# Mutations in a minibinder against a HEPN domain protein

The target is a HEPN domain protein from Candidatus Kuenenbacteria.

Target sequence: MTKIEQKQRDKKAKLIASTWLASADDDLSWAKDTLADGYYDRACFVSQQVAEKALKAYLLSKRQKLIKTHNLKLLLDEYKRFNKKFSDISGACKILSKYYIEARYPDDFCFNDFNIKEKAIEAINLARQVLNSVKSKIFTK

Starting binder sequence: SDDEEDERTIRAFFRILRSARARFDAILAKVPDKKNRRYARRQFRAIQAEVFEVVLNPDIDFDSLDEIERYFDEKLDELEAKLEELEAAA

Backbone model:
Amino acid sequence: MTKIEQKQRDKKAKLIASTWLASADDDLSWAKDTLADGYYDRACFVSQQVAEKALKAYLLSKRQKLIKTHNLKLLLDEYKRFNKKFSDISGACKILSKYYIEARYPDDFCFNDFNIKEKAIEAINLARQVLNSVKSKIFTK
Amino acid sequence: SDDEEDERTIRAFFRILRSARARFDAILAKVPDKKNRRYARRQFRAIQAEVFEVVLNPDIDFDSLDEIERYFDEKLDELEAKLEELEAAA
């Protein structure tokens, strides 16, 4: 692959990542609406989706194949391969990961256990934190 | 250099996306009706999708992000006016 071809692929990867970050921004805005509507568990779930898309955007910016998973732990493990400074988001991803798994297994639920306004507010803030960290890692240099 | 120009283009595109998002959020903040908010979100996603298709299409060489920025401005102007109309009827 020529030097020019490599540069074009890197430029394209960051353009693609930008579109995924825009989609994550849409979800963050939607999570806020969902919170305002009183669907706190759904706001938590959408907040997990924000973090998922952000990590996928980062990996795409590194020219990695799209990993079809909803598991934030797996995505964070891949993120760590490219970024040794992950402590700012590891705690956020750990908390947010509970909201995807919890929402996907209704047979053991207590749906009301996660329909809590304070948890939804926290989830939105954590999702914003992950999204901002990824944006800074892609575009700052 | 060519590397500096590519970096500037990528950062400019991202900046345009952020600016469009911020403007859309400001418009949406003035729309209390739930159906109108859903309509607004669908329209904004369609506007973004059109921009993404142009930017990501390998057969289209875009040399000016000014056209993309103008497109967002025009479409958001139209959307804001439509939402004001829909809100008055709600």

All structures here are computed, and every statement about binding is a prediction from a modeled interface, not a measurement.

## 1. Arg21Ile and Leu56Asn

Together, these binder mutations are predicted to diminish binding sharply, and the mutant cannot be placed reliably on the target. In the starting design, Arg21 in helix 1 forms a salt bridge with target Asp26, while Leu56 in helix 2 lies against target Leu15 and Ile16. Isoleucine cannot pair with an acid and asparagine suits a hydrophobic patch poorly, so either may be responsible. Neither is kept.

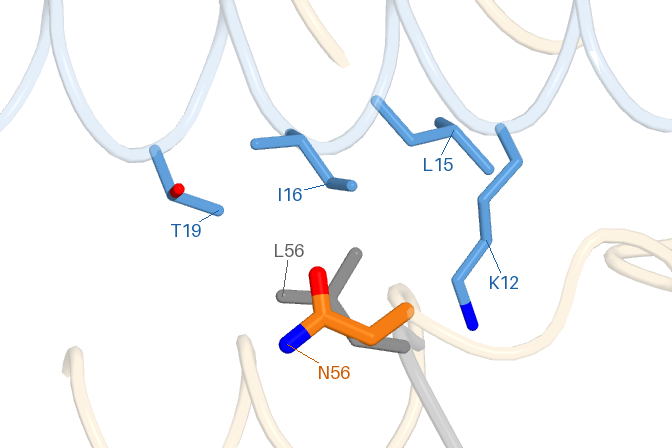
Leu56Asn is overlaid on the earlier pose near target Lys12, Leu15, Ile16 and Thr19, with the old side chain gray, the new one orange and target residues blue. Here and below, any dashes link polar atoms that lie close in one sampled model; some don't hold up in repeat predictions, and the text doesn't count them.

## 2. Glu7Asp and Leu17Ile

This helix 1 mutant is predicted to diminish binding greatly and is discarded. Binder Glu7 forms a salt bridge with target Lys14, which the shorter aspartate only grazes, and residue 17 trades target Ser18 for Ala22. Binder Asp3 switches from target Lys7 to Lys14, and Asp6 loses its bridge to target Lys11. This disturbed charge pairing plausibly contributes.

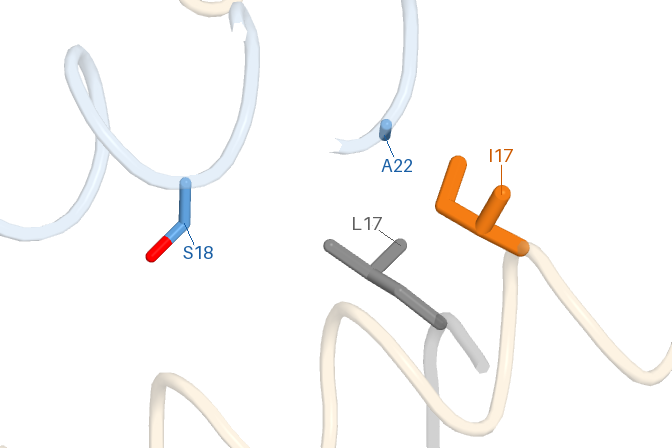
Leu17Ile is shown with target Ser18 and Ala22.

## 3. Asp6Glu and Leu28Glu

These helix 1 mutations are predicted to diminish binding markedly, and both are dropped. Binder residue 6 leaves target Lys11 for Lys12, and residue 28 loses its faint contact with target Ser29 and Asp33. The pose shifts, pulling binder Ile10 off target Lys11 and Lys14 and bringing binder Arg38 near the like-charged target Arg42. Conserving a charge need not conserve its partner.

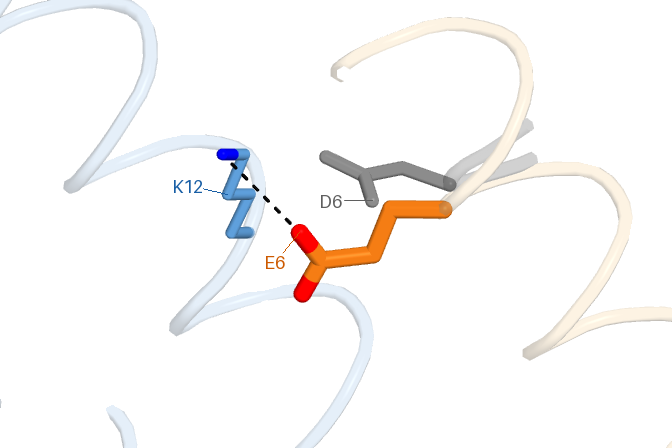
Asp6Glu is shown near target Lys12, with the old binder overlaid on the new pose.

## 4. Phe13Ile and Leu28Gln

The pair is predicted to diminish binding severely, leaving no dependable model of the complex. Binder Phe13 rests against target Leu15 and Ser18, whereas Leu28 is peripheral. Losing the broad aromatic ring is the likelier cause, although it is not tested alone. The starting design stays.

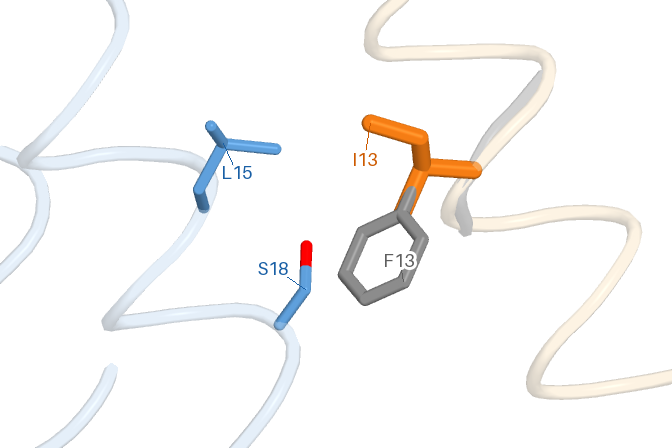
Phe13Ile is overlaid on the earlier pose near target Leu15 and Ser18.

## 5. Arg21Asp and Arg37His

This mutant is predicted to diminish binding steeply and is rejected, its placement uncertain. Binder Arg21 and Arg37, the latter in helix 2, pair with target Asp26 and Asp33, respectively. Aspartate would face an acid that repels it, and histidine is shorter than arginine and mostly uncharged.

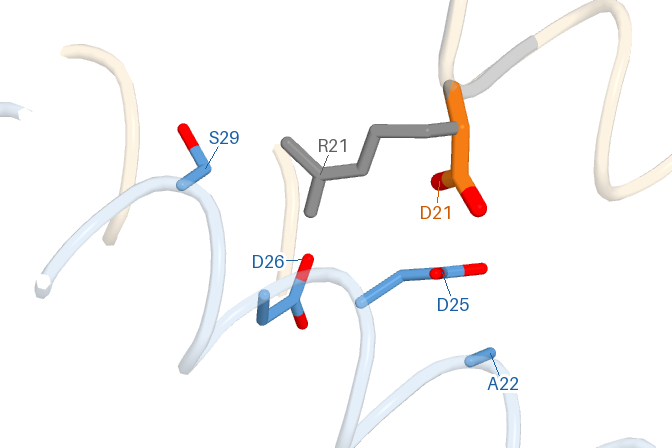
Arg21Asp is overlaid on the earlier pose near target Ala22, Asp25, Asp26 and Ser29.

## 6. Arg37Phe

On its own, Arg37Phe is predicted to diminish binding greatly, with no trustworthy pose, and it is not retained. A neutral ring cannot reproduce the salt bridge from binder Arg37 to target Asp33. This acidic stretch of the target appears to favor a long, positive side chain here.

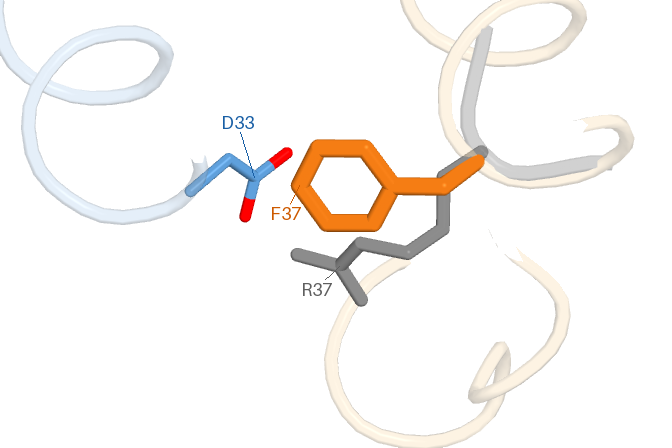
Arg37Phe is overlaid on the earlier pose near target Asp33.

## 7. Pro58Ser

Pro58Ser is predicted to boost binding greatly, and the mutant becomes the best design so far. Proline in the binder loop after helix 2 only brushes target Lys12, but serine makes a backbone hydrogen bond to it. Binder Ile60 gains a backbone hydrogen bond to target Lys11, while binder Ile10 and Val55 reach target Leu15 and Ile16, respectively. Proline restricts the backbone and lacks an amide hydrogen, so replacing it probably lets the loop settle against the target.

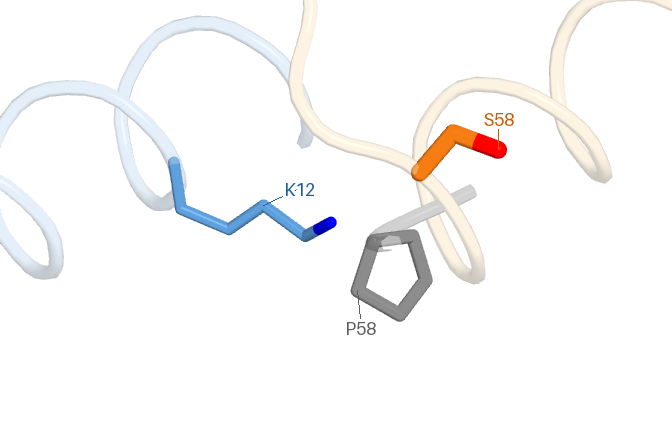
Pro58Ser is shown with target Lys12.

## 8. Asp6Gln and Phe13Ile

Combined, these mutations are predicted to diminish binding sharply, and no credible complex emerges. Glutamine removes the charge that pairs binder Asp6 with target Lys11, and isoleucine removes the ring now covering target Leu15, Ser18 and Thr19. Phe13Ile again accompanies a large setback, which casts suspicion on it without isolating it. Both are dropped.

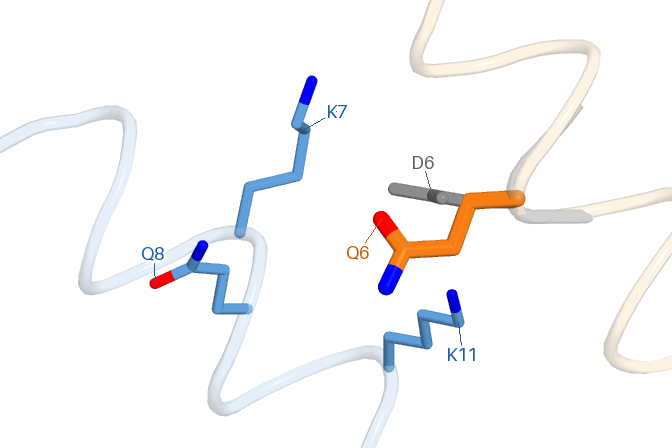
Asp6Gln is overlaid on the earlier pose near target Lys7, Gln8 and Lys11.

## 9. Arg11Phe and Lys34Arg

This mutant is predicted to leave binding essentially unchanged and is not adopted. In helix 1, binder residue 11 exchanges a hydrogen bond to the backbone of target Phe139 for nonpolar contact with that residue. In helix 2, Arg34 preserves the lysine's salt bridge with target Asp37. Both sites seem tolerant of these changes, unless opposing effects cancel.

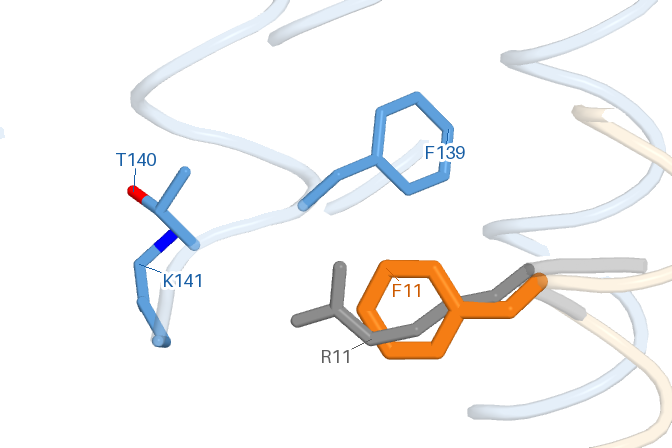
Arg11Phe is shown with target Phe139, Thr140 and Lys141.

## 10. Arg21Gln and Lys34Arg

These mutations are predicted to boost binding, and both join Ser58 in the best design so far. Binder Gln21 gives up the salt bridge with target Asp26 but hydrogen-bonds to its side chain and backbone, and also touches target Asp25. Arg34 still pairs with target Asp37. Binder Phe14 gains contact with target Ser18 and Leu21, and Leu17 with target Ala22. Since Lys34Arg appeared in the neutral ninth mutant, a closer fit around glutamine is the likelier explanation, though neither mutation is tested alone.

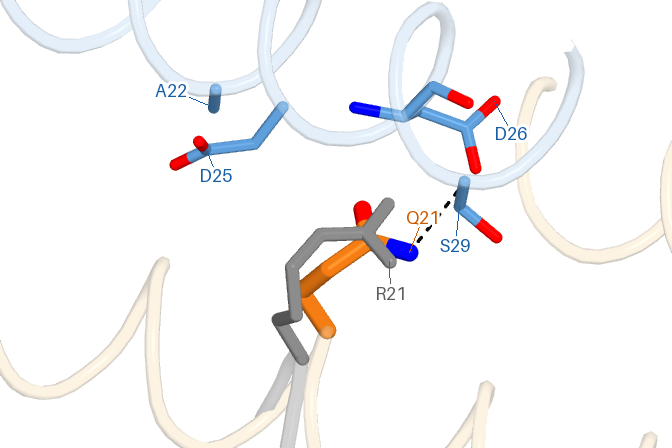
Arg21Gln is shown with target Ala22, Asp25, Asp26 and Ser29.

## 11. Arg34Trp and Arg41Tyr

This helix 2 pair is predicted to diminish binding and is set aside. Binder Trp34 loses the bridge to target Asp37 and finds no lasting partner. Tyr41 still hydrogen-bonds to target Ser29 and lies against Trp30, but forfeits the arginine's bridges to target Asp26 and Asp33. Aromatic contact apparently does not compensate for the lost charges.

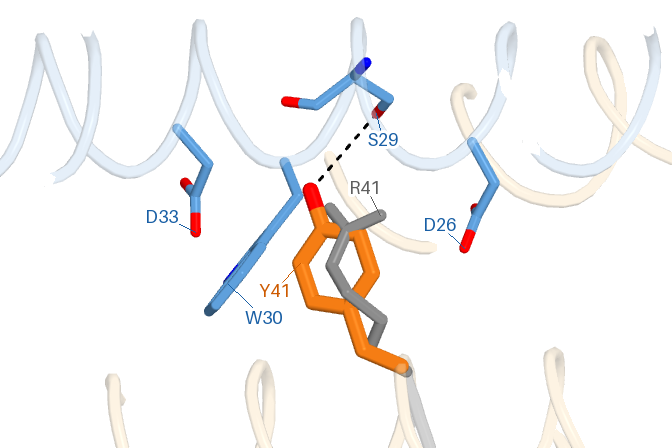
Arg41Tyr is shown with target Asp26, Ser29, Trp30 and Asp33.

## 12. Phe13Trp and Leu17Val

The mutant is predicted to diminish binding substantially and is discarded. Binder Trp13 retains target Leu15 and hydrogen-bonds to Ser18 but loses Thr19, while the smaller Val17 keeps only target Ala22. Binder Thr9, Ile10 and Arg11 also lose contacts, suggesting that helix 1 seats less well with these altered shapes.

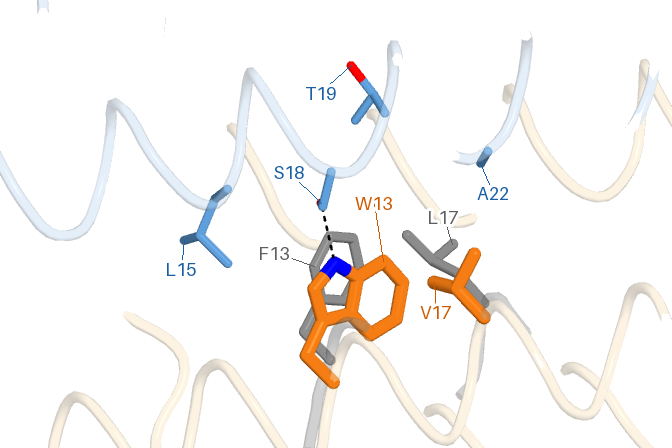
Phe13Trp and Leu17Val are shown with target Leu15, Ser18, Thr19 and Ala22.

## 13. Arg45Tyr and Asp59Leu

Together, these are predicted to diminish binding drastically, leaving the pose unresolved, and neither is kept. Binder Arg45 in helix 2 pairs with target Asp26 and leans on Trp30, and tyrosine cannot supply its charge. Binder Asp59 has no persistent target contact, but replacing it could disturb its loop.

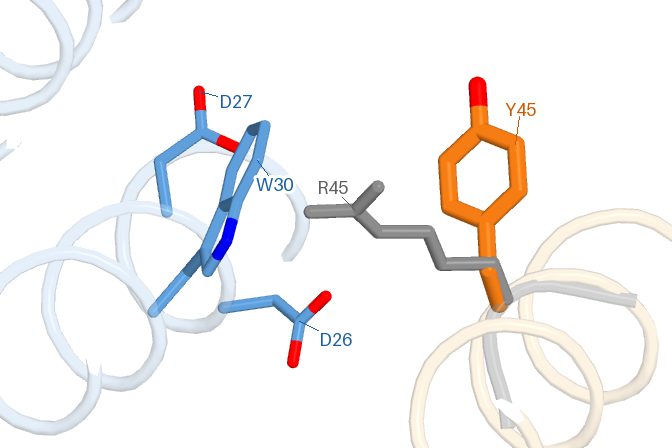
Arg45Tyr is overlaid on the earlier pose near target Asp26, Asp27 and Trp30.

## 14. Arg37Leu and Val55Leu

This mutant is predicted to diminish binding heavily and is rejected, with no reliable placement. Binder Arg37, now paired with target Asp37, again loses its charge. Binder Val55 in helix 2 nestles against target Leu15, Ile16 and Thr19, where leucine may be too long. Given the sixth mutant, losing the arginine could suffice.

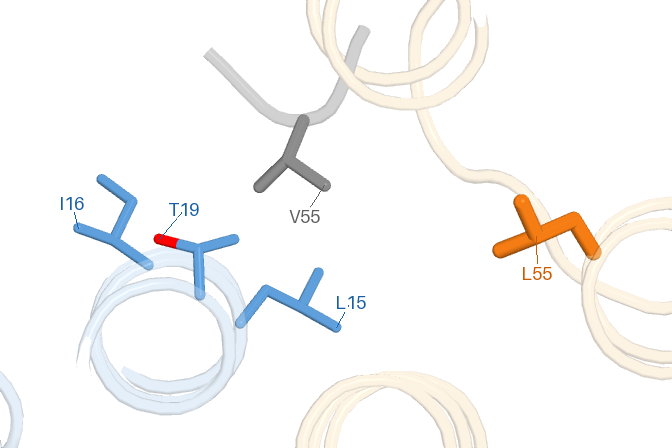
Val55Leu is overlaid on the earlier pose near target Leu15, Ile16 and Thr19.

## 15. Leu17Thr and Gln21Asn

These mutations are predicted to diminish binding and are not carried forward. Binder Thr17 only skims target Ser18 and Ala22, which leucine covers. Asn21 hydrogen-bonds to the backbone of target Ala22 in place of the glutamine's bonds to Asp26. Both side chains appear too short to keep the earlier fit.

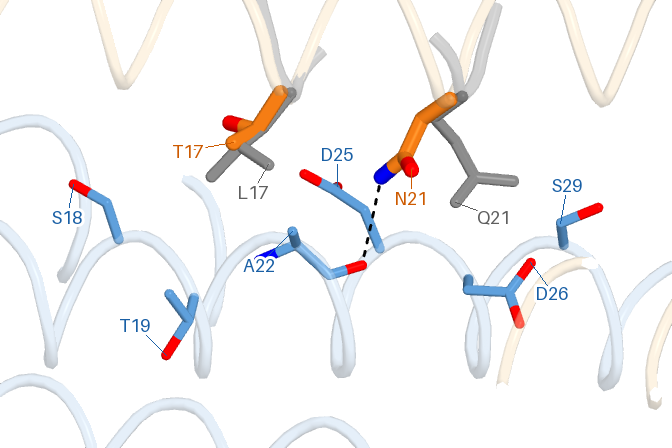
Gln21Asn and Leu17Thr are shown with target Ser18, Thr19, Ala22, Asp25, Asp26 and Ser29.

## 16. Asn57Trp

Asn57Trp is predicted to diminish binding sharply and is dropped, yielding no convincing pose. Binder Asn57, at the end of helix 2, has only glancing contact with target Lys12, so the contacts do not explain the result. Tryptophan might distort the turn into the adjoining loop.

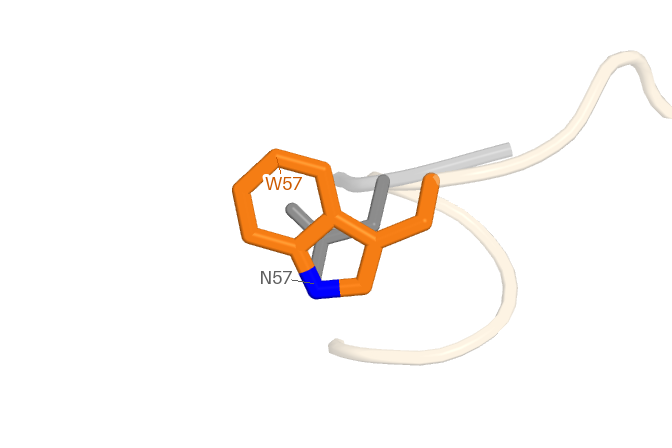
Asn57Trp is overlaid on the earlier pose, with no target residue close enough to be drawn.

## 17. Phe14Leu and Val55Arg

The pair is predicted to diminish binding severely, and the complex cannot be modeled with confidence. Binder Phe14 in helix 1 spans target Ser18, Leu21, Lys135 and Phe139, a surface that leucine would cover less fully. Arginine at binder position 55 would force a long, charged group against target Leu15 and Ile16. Neither is retained.

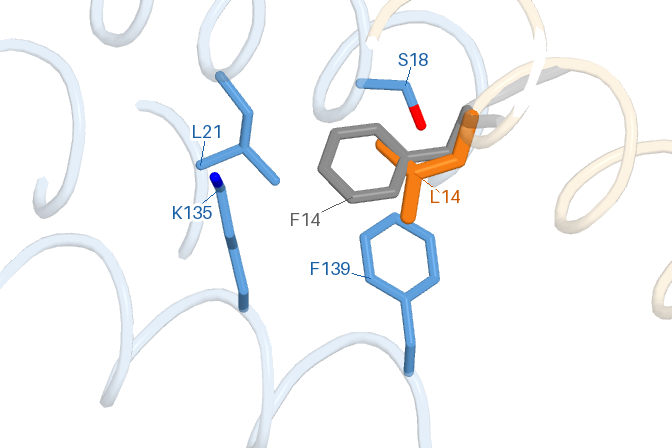
Phe14Leu is overlaid on the earlier pose near target Ser18, Leu21, Lys135 and Phe139.

## 18. Arg41Leu and Leu56Gln

This mutant is predicted to diminish binding and is not adopted. Binder Leu41 touches target Ser29, Trp30 and Asp33 but lacks the arginine's salt bridges and hydrogen bonds. Gln56 keeps the backbone hydrogen bond to target Lys12 but loses Ile16. Each residue seems to receive the wrong chemistry for its surroundings.

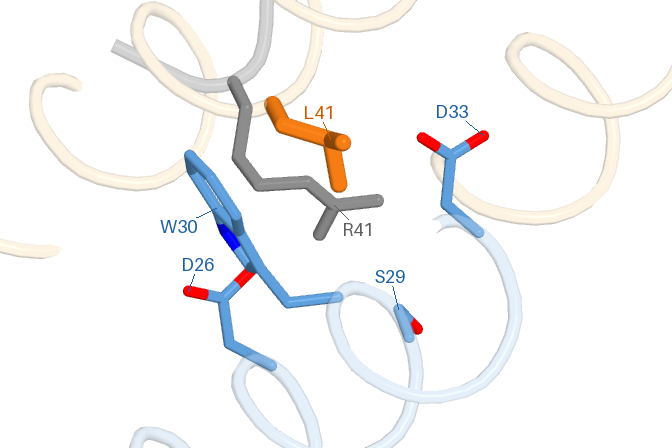
Arg41Leu is shown with target Asp26, Ser29, Trp30 and Asp33.

## The final design

The best design overall is the tenth mutant, carrying Arg21Gln, Lys34Arg and Pro58Ser. Together these are predicted to boost binding greatly over the start, with a confidently modeled interface.

Final binder sequence: SDDEEDERTIRAFFRILRSAQARFDAILAKVPDRKNRRYARRQFRAIQAEVFEVVLNSDIDFDSLDEIERYFDEKLDELEAKLEELEAAA

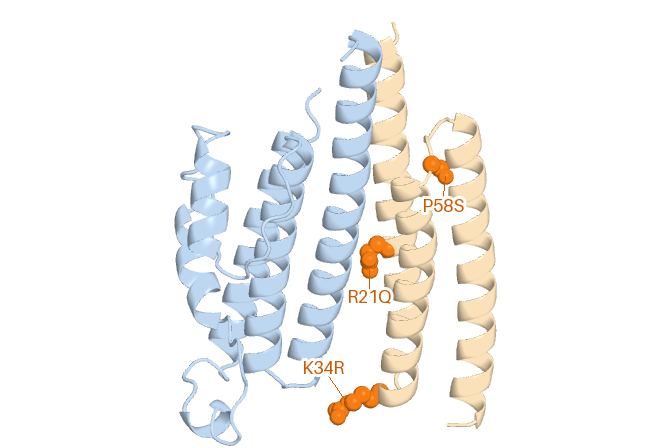
The final complex is shown with the target pale blue, the binder pale orange and side chains that differ from the start as orange spheres.

## What the predictions favor

Along the target's lysine-rich start, the predictions favor binder acids, with Asp3, Asp6 and Glu7 facing target Lys7, Lys11 and Lys14. They also favor serine over proline at binder position 58, where the loop backbone bonds to target Lys11 and Lys12.

The central surface around target Leu15, Ile16, Thr19, Leu21, Ala22 and Phe139 calls for closely fitted hydrophobic side chains: binder Ile10, Phe13, Phe14, Leu17, Phe52, Val55 and Leu56. Target Asp26, Asp33 and Asp37 favor positive charges at binder positions 34, 37, 41 and 45, with a neutral hydrogen-bonding glutamine at 21.

The predictions argue against removing those positive charges, placing an acid opposite target Asp26, resizing or adding polarity to the hydrophobic residues, and putting tryptophan at binder position 57. Because most mutations come in pairs, the firmest evidence concerns binder positions 37, 57 and 58.